# Shaping a nanobody against a sigma-70 region 2 domain

The target was an RNA polymerase sigma-70 region 2 domain-containing protein from an Actinomycetes bacterium, possibly just one domain of the full protein. Its binding site was a largely hydrophobic surface formed by helices and adjoining loops. All structures and outcomes described here were predicted by computer, and none was measured in an experiment.

Target sequence: MPGDRLSATPHRCPGFVTDLVLRCADGEEEALGRLVDLFLPWVLGVVGEASSLMTDALAVEAFGRMWREAPGFDPKLGGAVAWVLEQARLTRVDTLRRGGLRSATAGD

Starting nanobody (VHH), 115 residues: EVQLVESGGGLVQAGESLRLSCAASGSISNAILVGWYRQPPGKQREGVAAIGDDDETIYAESVKGRFAISKANAKNTVYLQMNSLRPEDTAVYYCKVFRGDDSYWGQGTQVTVSS

Residues are numbered sequentially along each chain, not by an antibody scheme. At the start, the nanobody's CDR1 touched target Phe16 and Leu38, while its framework Tyr37 lay against target Pro41 and hydrogen-bonded to target Trp42. CDR2 reached from that tryptophan toward target Val81, and CDR3 met the target helix carrying Arg34 and Leu38.

Each mutant carried one swap in the nanobody and was compared with the parent, meaning the best design up to that point.

## CDR2 and CDR1 along the target helices

The first swap was Y59M in CDR2, where Tyr59 only grazed target Trp42. The Y59M mutant showed essentially unchanged predicted binding, and the parent was kept. Met59 grazed the same ring. Elsewhere, nanobody Glu61 gained a salt bridge to target Arg89, but nanobody Lys64 came near that same positive charge, and nanobody Glu56 lost its hydrogen bond to the target backbone. These shifts may have offset one another.

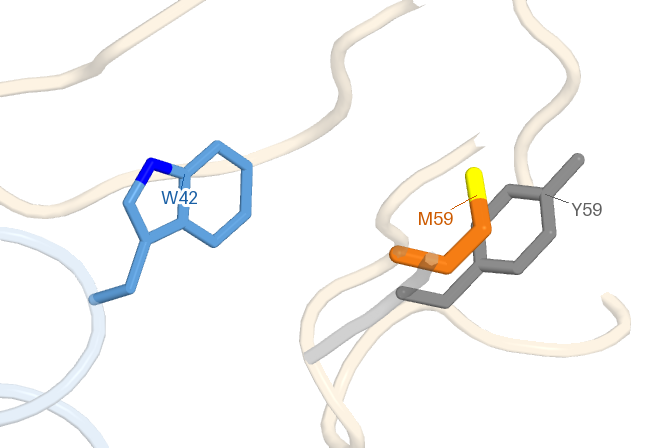
Y59M beside target Trp42, with the old side chain in gray, the new one in orange and target residues in blue. These views use one predicted model apiece and draw its polar contacts as dashes; a bond that most other predictions lack is treated as absent in the text.

E56H changed that CDR2 glutamate, which rested on target Gly79 and Val81 and hydrogen-bonded to the backbone of target Ala82. Predicted binding under E56H was preserved, and the parent stayed. His56 packed against Ala82 without the hydrogen bond, so the glutamate appeared replaceable in this setting.

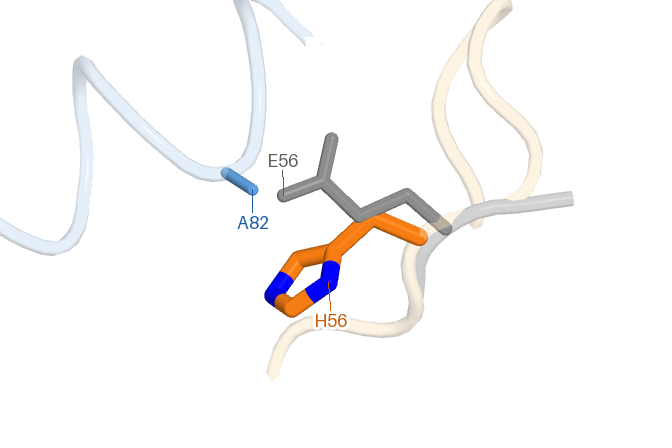
E56H near target Ala82, with the old binder laid onto the new pose.

E56V put a small, branched side chain in place of the same glutamate. Relative to the parent, the binding prediction was about level, so the swap was not adopted. Val56 made no lasting contact with the target, which again suggested that this parent depended little on the position.

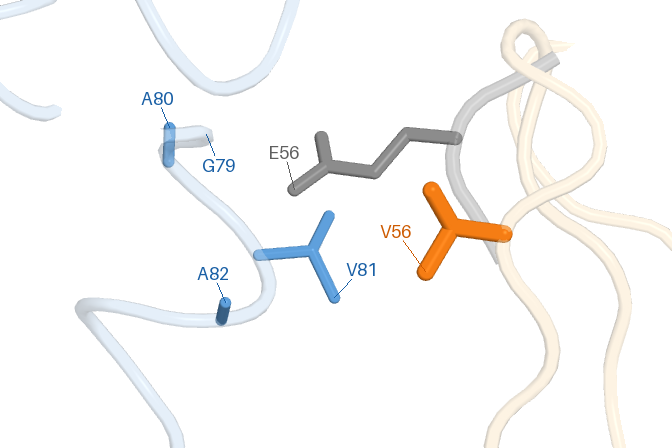
E56V with target Gly79, Ala80, Val81 and Ala82.

A50V enlarged CDR2 Ala50, which packed against target Trp42. The mutant showed about the same predicted binding, and alanine remained. Val50 still met the tryptophan, and nanobody Asp101 gained a backbone hydrogen bond to target Arg34. This pose apparently had room for the added methyl groups but drew no benefit from them.

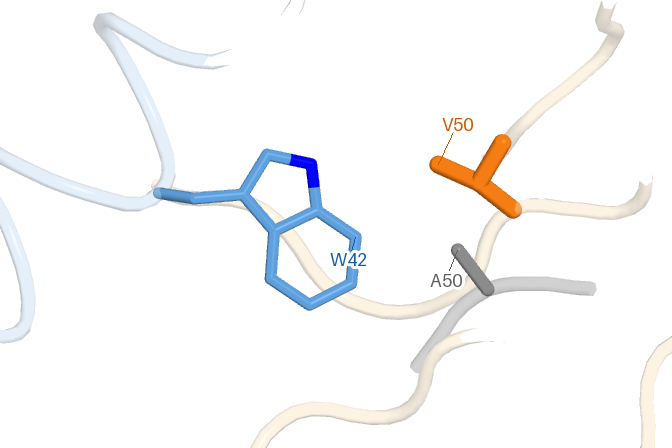
A50V beside target Trp42.

Y59A removed the ring of nanobody Tyr59, with its faint contact to target Trp42. Modelled binding under Y59A was maintained, leaving the parent in place. Ala59 still brushed Trp42. Since tyrosine, methionine and alanine fared alike, this side chain probably contributed little.

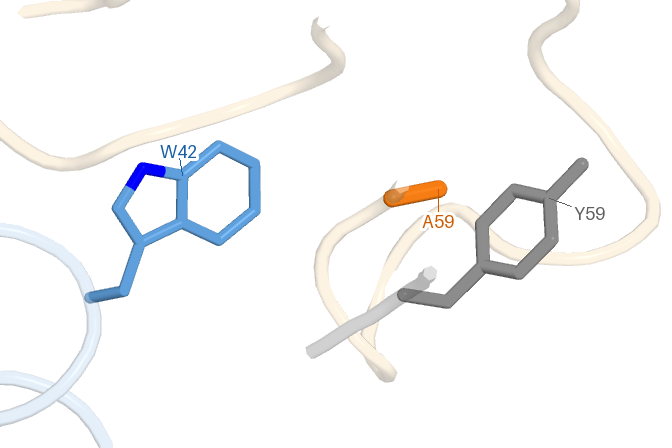
Y59A beside target Trp42.

L33V shortened CDR1 Leu33, which lay against target Leu38. The prediction put binding on a par with the parent, which was retained. Val33 kept the contact, so a shorter hydrocarbon side chain seemed sufficient.

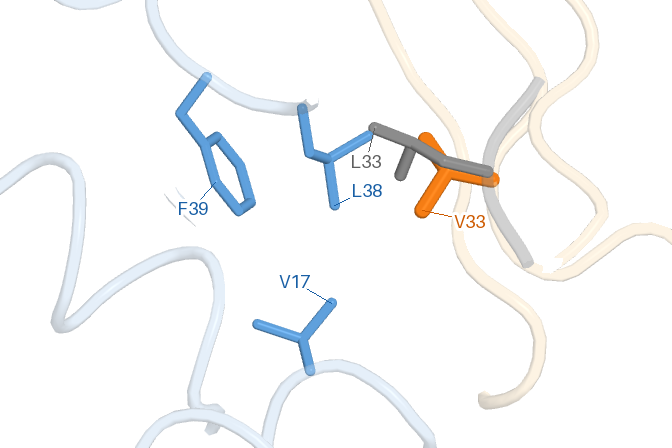
L33V with target Val17, Leu38 and Phe39.

## CDR3 and the CDR2 glutamate

D101F replaced CDR3 Asp101, which had no stable contact with the target. The D101F mutant showed improved predicted binding and became the parent. Phe101 only skimmed target Arg34, too little to explain the gain. Removing a charge near a greasy surface, or altering the loop's preferred shape, may have helped.

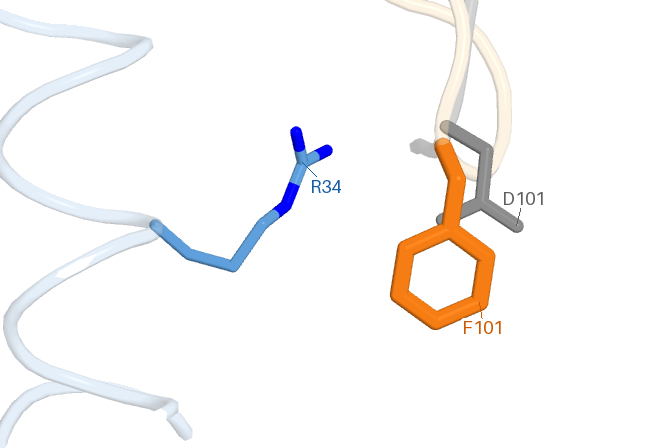
D101F near target Arg34.

E56I returned to nanobody Glu56. In the new parent, this residue packed on target Gly79 and Val81 and hydrogen-bonded to the backbone of both Val81 and Ala82. Predicted binding under E56I was impaired, and glutamate stayed. Ile56 made only glancing contact with Ala82, and its side chain could form no hydrogen bonds. Because histidine and valine had been tolerated earlier, the glutamate may have mattered more in this parent, or isoleucine may have fitted especially poorly.

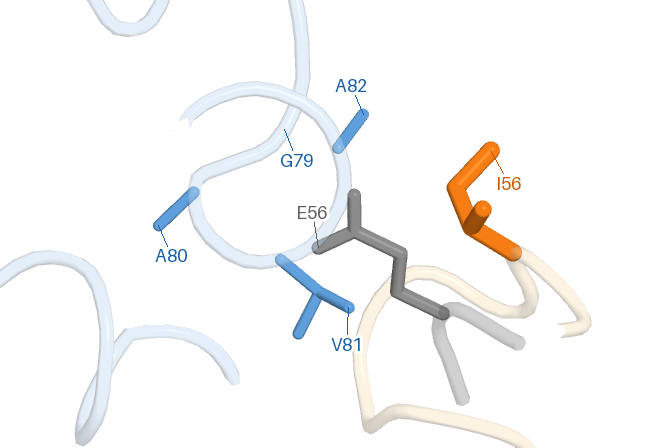
E56I with target Gly79, Ala80, Val81 and Ala82.

G100D added an acidic side chain to CDR3 Gly100, whose backbone hydrogen-bonded to target Arg34. Binding was predicted to weaken relative to the parent, and the swap was dropped. Asp100 lost that bond and formed no salt bridge in its place. Glycine can adopt backbone angles that are costly for other residues, and the loop may have relied on that freedom.

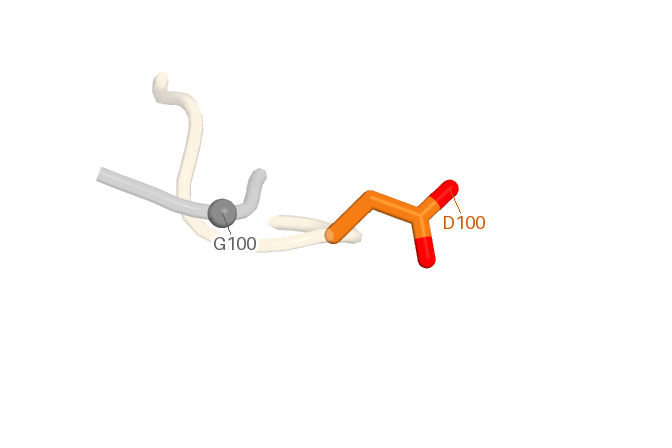
G100D, with no target residue close enough to be drawn.

F98L exchanged the ring of CDR3 Phe98, packed against target Asp37 and Leu38, for an aliphatic side chain. The mutant showed greatly reduced predicted binding and was discarded. It could not be placed reliably on the target, so its contacts were unknown. Leucine is also hydrophobic, which suggested that the size or flat shape of the ring was what counted.

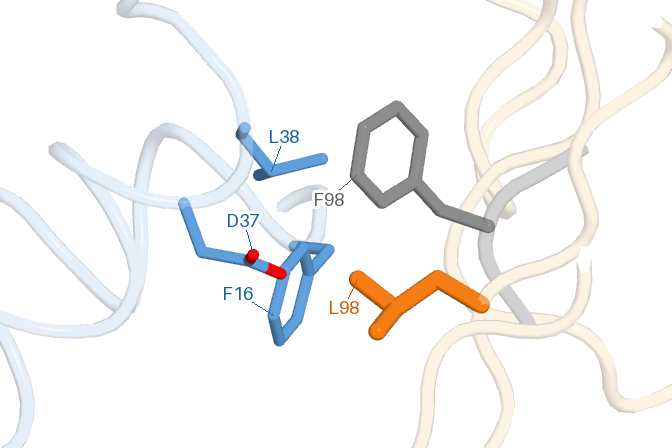
F98L with target Phe16, Asp37 and Leu38.

## Positions facing target Leu38, Trp42 and Val81

G52F placed a large ring at CDR2 Gly52, which had made no consistent contact with the target. Computed binding under G52F was improved, and this mutant became the parent, carrying Phe101 with it. Phe52 packed against target Val17, Leu38, Phe39 and Val81, and nanobody Asp53 now touched target Phe16. Meanwhile, CDR3 gave up its contact with target Asp37 and its hydrogen bond to target Arg34. Covering a hydrophobic patch that glycine had left empty probably outweighed those losses.

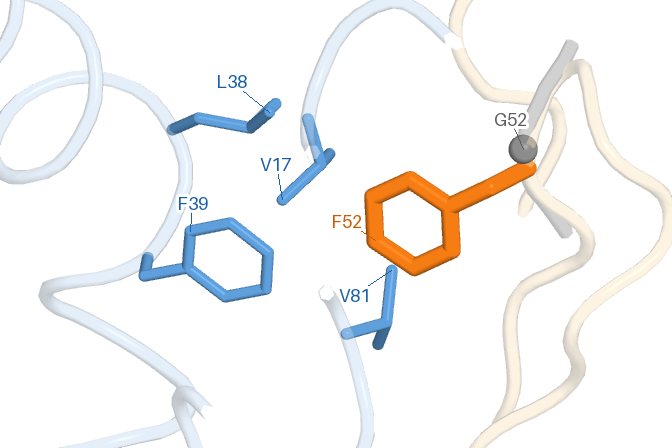
G52F with target Val17, Leu38, Phe39 and Val81.

I58T made CDR2 Ile58 smaller and more polar, where it had touched target Trp42, Val81 and Leu85. Against the parent, predicted binding was stronger, so Thr58 joined Phe52 and Phe101 in a new parent. Threonine kept the contacts with Trp42 and Val81 but no longer reached Leu85, and nanobody Phe101 now rested on target Phe16. The smaller side chain may have let the nanobody settle into a closer fit.

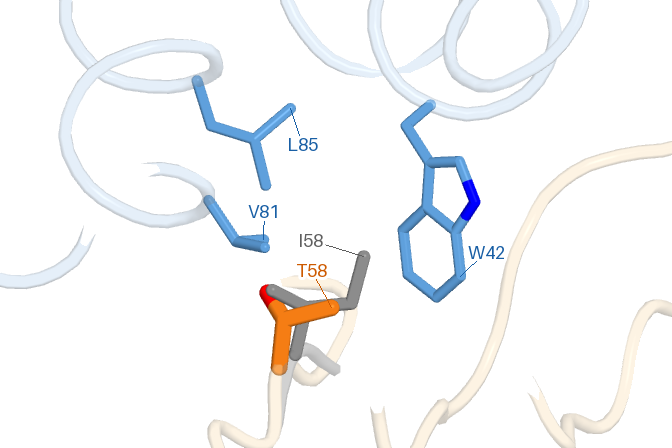
I58T with target Trp42, Val81 and Leu85.

L33A trimmed CDR1 Leu33, which by now had only slight contact with target Leu38. The mutant showed little change in predicted binding and was not taken forward. Ala33 was similarly peripheral. Nanobody Gly100 regained its backbone bond to target Arg34, while nanobody Phe98 and Phe101 left target Phe16. The two arrangements of CDR3 seemed roughly equivalent.

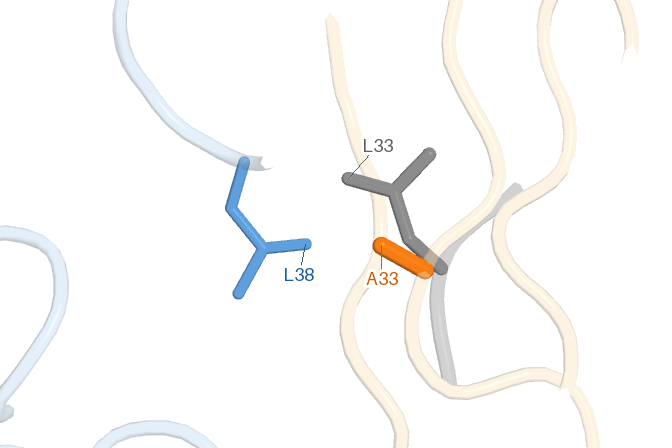
L33A beside target Leu38.

F52G took away the ring of nanobody Phe52, which in this parent sat against target Val17, Phe39 and Val81. Predicted binding under F52G was severely impaired, and phenylalanine stayed. No dependable binding arrangement emerged. The reversal supported Phe52 as an anchor and showed that Thr58 and Phe101 could not make up for its absence in the model.

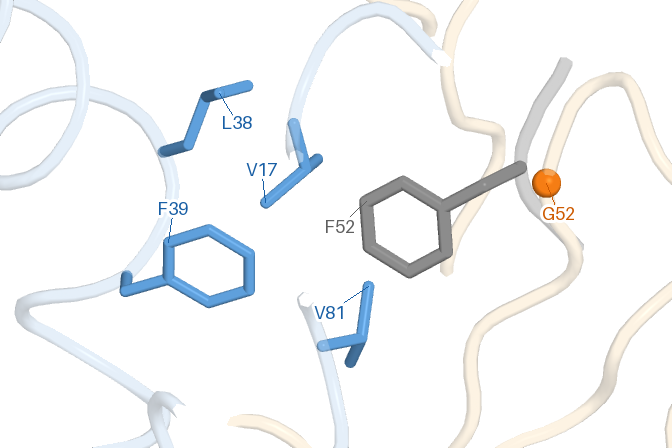
F52G with target Val17, Leu38, Phe39 and Val81.

A50K introduced a long, positively charged side chain at nanobody Ala50, still packed on target Trp42. The binding prediction fell far below that of the parent, which was kept. The mutant's position on the target was uncertain. Lysine probably needed more room than was available, and burying its charge would have been costly.

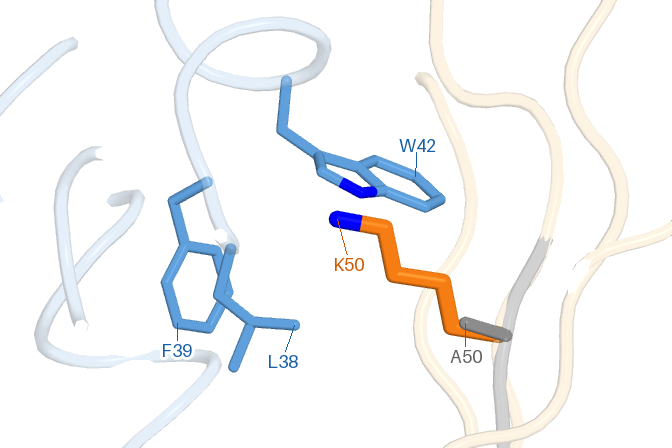
A50K with target Leu38, Phe39 and Trp42, the mutant laid onto the earlier design's pose.

## Around target Phe16 and Trp42

D53L replaced CDR2 Asp53, which lay against target Gly15 and Phe16 and hydrogen-bonded to the Phe16 backbone. The mutant showed sharply reduced predicted binding and was set aside. Leu53 held no persistent contact with the target. Although leucine resembles aspartate in shape, its side chain cannot accept a hydrogen bond, and this spot seemed to need a polar partner despite the nearby aromatic ring.

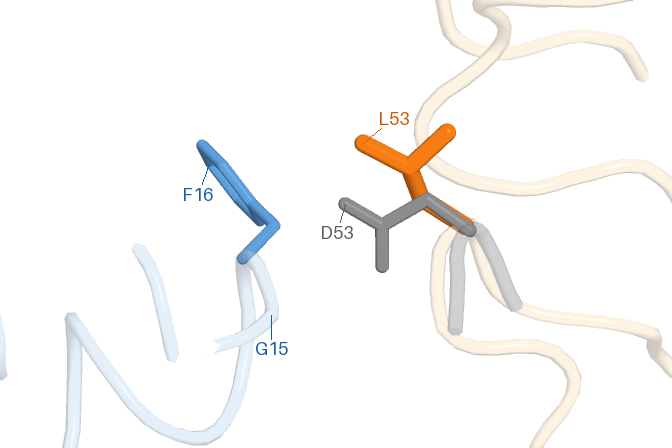
D53L with target Gly15 and Phe16.

A50V was then tried in the current parent, where nanobody Ala50 still touched target Trp42. Modelled binding under A50V was heavily impaired, so alanine remained. Val50 packed on Trp42 as before, and the contacts alone did not explain the drop. The same swap had been neutral in the starting design. The swaps adopted since then, perhaps nearby Phe52 and Thr58, may have used up the spare room.

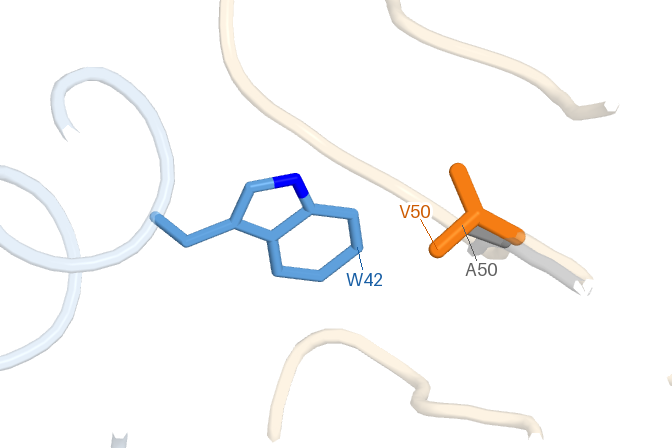
A50V beside target Trp42.

L33P put proline at CDR1 Leu33, with its light touch on target Leu38. Relative to the parent, binding was predicted to be much weaker, and the swap was rejected. Pro33 did pack on Leu38, but nanobody Tyr37 lost its hydrogen bond to target Trp42. Nanobody Asp54 and Glu56 also left target Gly15 and Gly79, respectively. Valine and alanine had been tolerated here, so the likely cause was proline's constrained backbone and missing amide hydrogen.

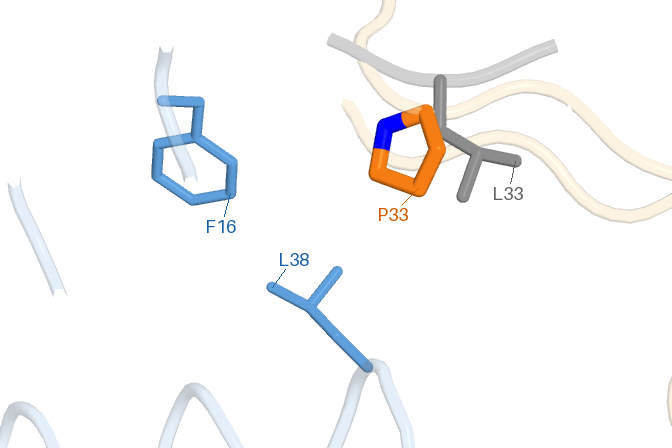
L33P with target Phe16 and Leu38.

A50E placed a negative charge at nanobody Ala50, against target Trp42. The mutant showed far lower predicted binding, and the parent stood. The model found no convincing placement for it. With lysine and even valine also poorly tolerated in this parent, limited space was the simplest shared explanation, probably compounded by burial of a charge.

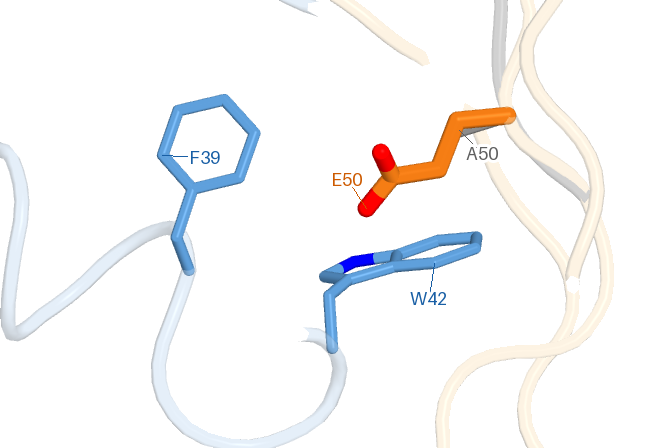
A50E with target Phe39 and Trp42, the mutant laid onto the earlier design's pose.

## The interface as a whole

The best design carried G52F, I58T and D101F. Its predicted binding was far better than that of the starting nanobody, and its interface was modelled with confidence.

Final nanobody: EVQLVESGGGLVQAGESLRLSCAASGSISNAILVGWYRQPPGKQREGVAAIFDDDETTYAESVKGRFAISKANAKNTVYLQMNSLRPEDTAVYYCKVFRGFDSYWGQGTQVTVSS

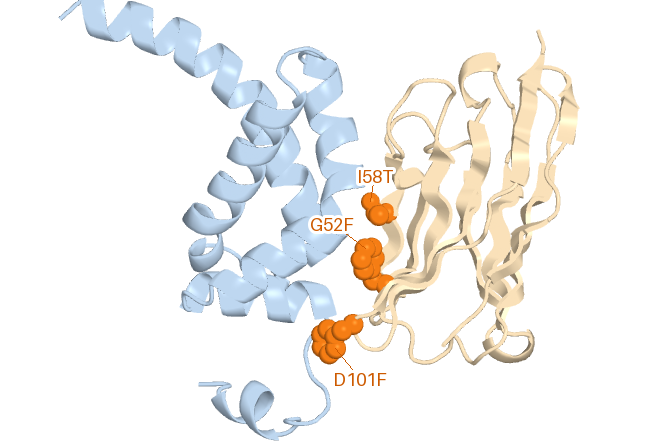
The whole final complex, with the target in pale blue, the nanobody in pale orange and the side chains that differ from the start as orange spheres.

The predictions favored aromatic cover for the target's hydrophobic surface. Nanobody Phe52 lay against target Val17, Phe39 and Val81, and nanobody Phe98 against target Phe16 and Leu38. Nanobody Phe101 and Ile32 also met Phe16. Beside target Trp42, small residues were preferred, with alanine at nanobody position 50 and threonine at 58. Nanobody Tyr37 packed and hydrogen-bonded there too, although it was never swapped.

Where the target offered backbone groups, the predictions favored polar partners: nanobody Asp53 at target Phe16, and, less consistently, nanobody Glu56 at target Ala80, Val81 and Ala82. Nanobody position 59 was permissive, and position 33 accepted smaller aliphatic residues.

The changes to avoid in the nanobody, according to the predictions, were loss of the ring at 52 or 98, leucine at 53, isoleucine at 56, aspartate at 100 and proline at 33. Once Phe52, Thr58 and Phe101 were in place, they also argued against added bulk or charge at position 50.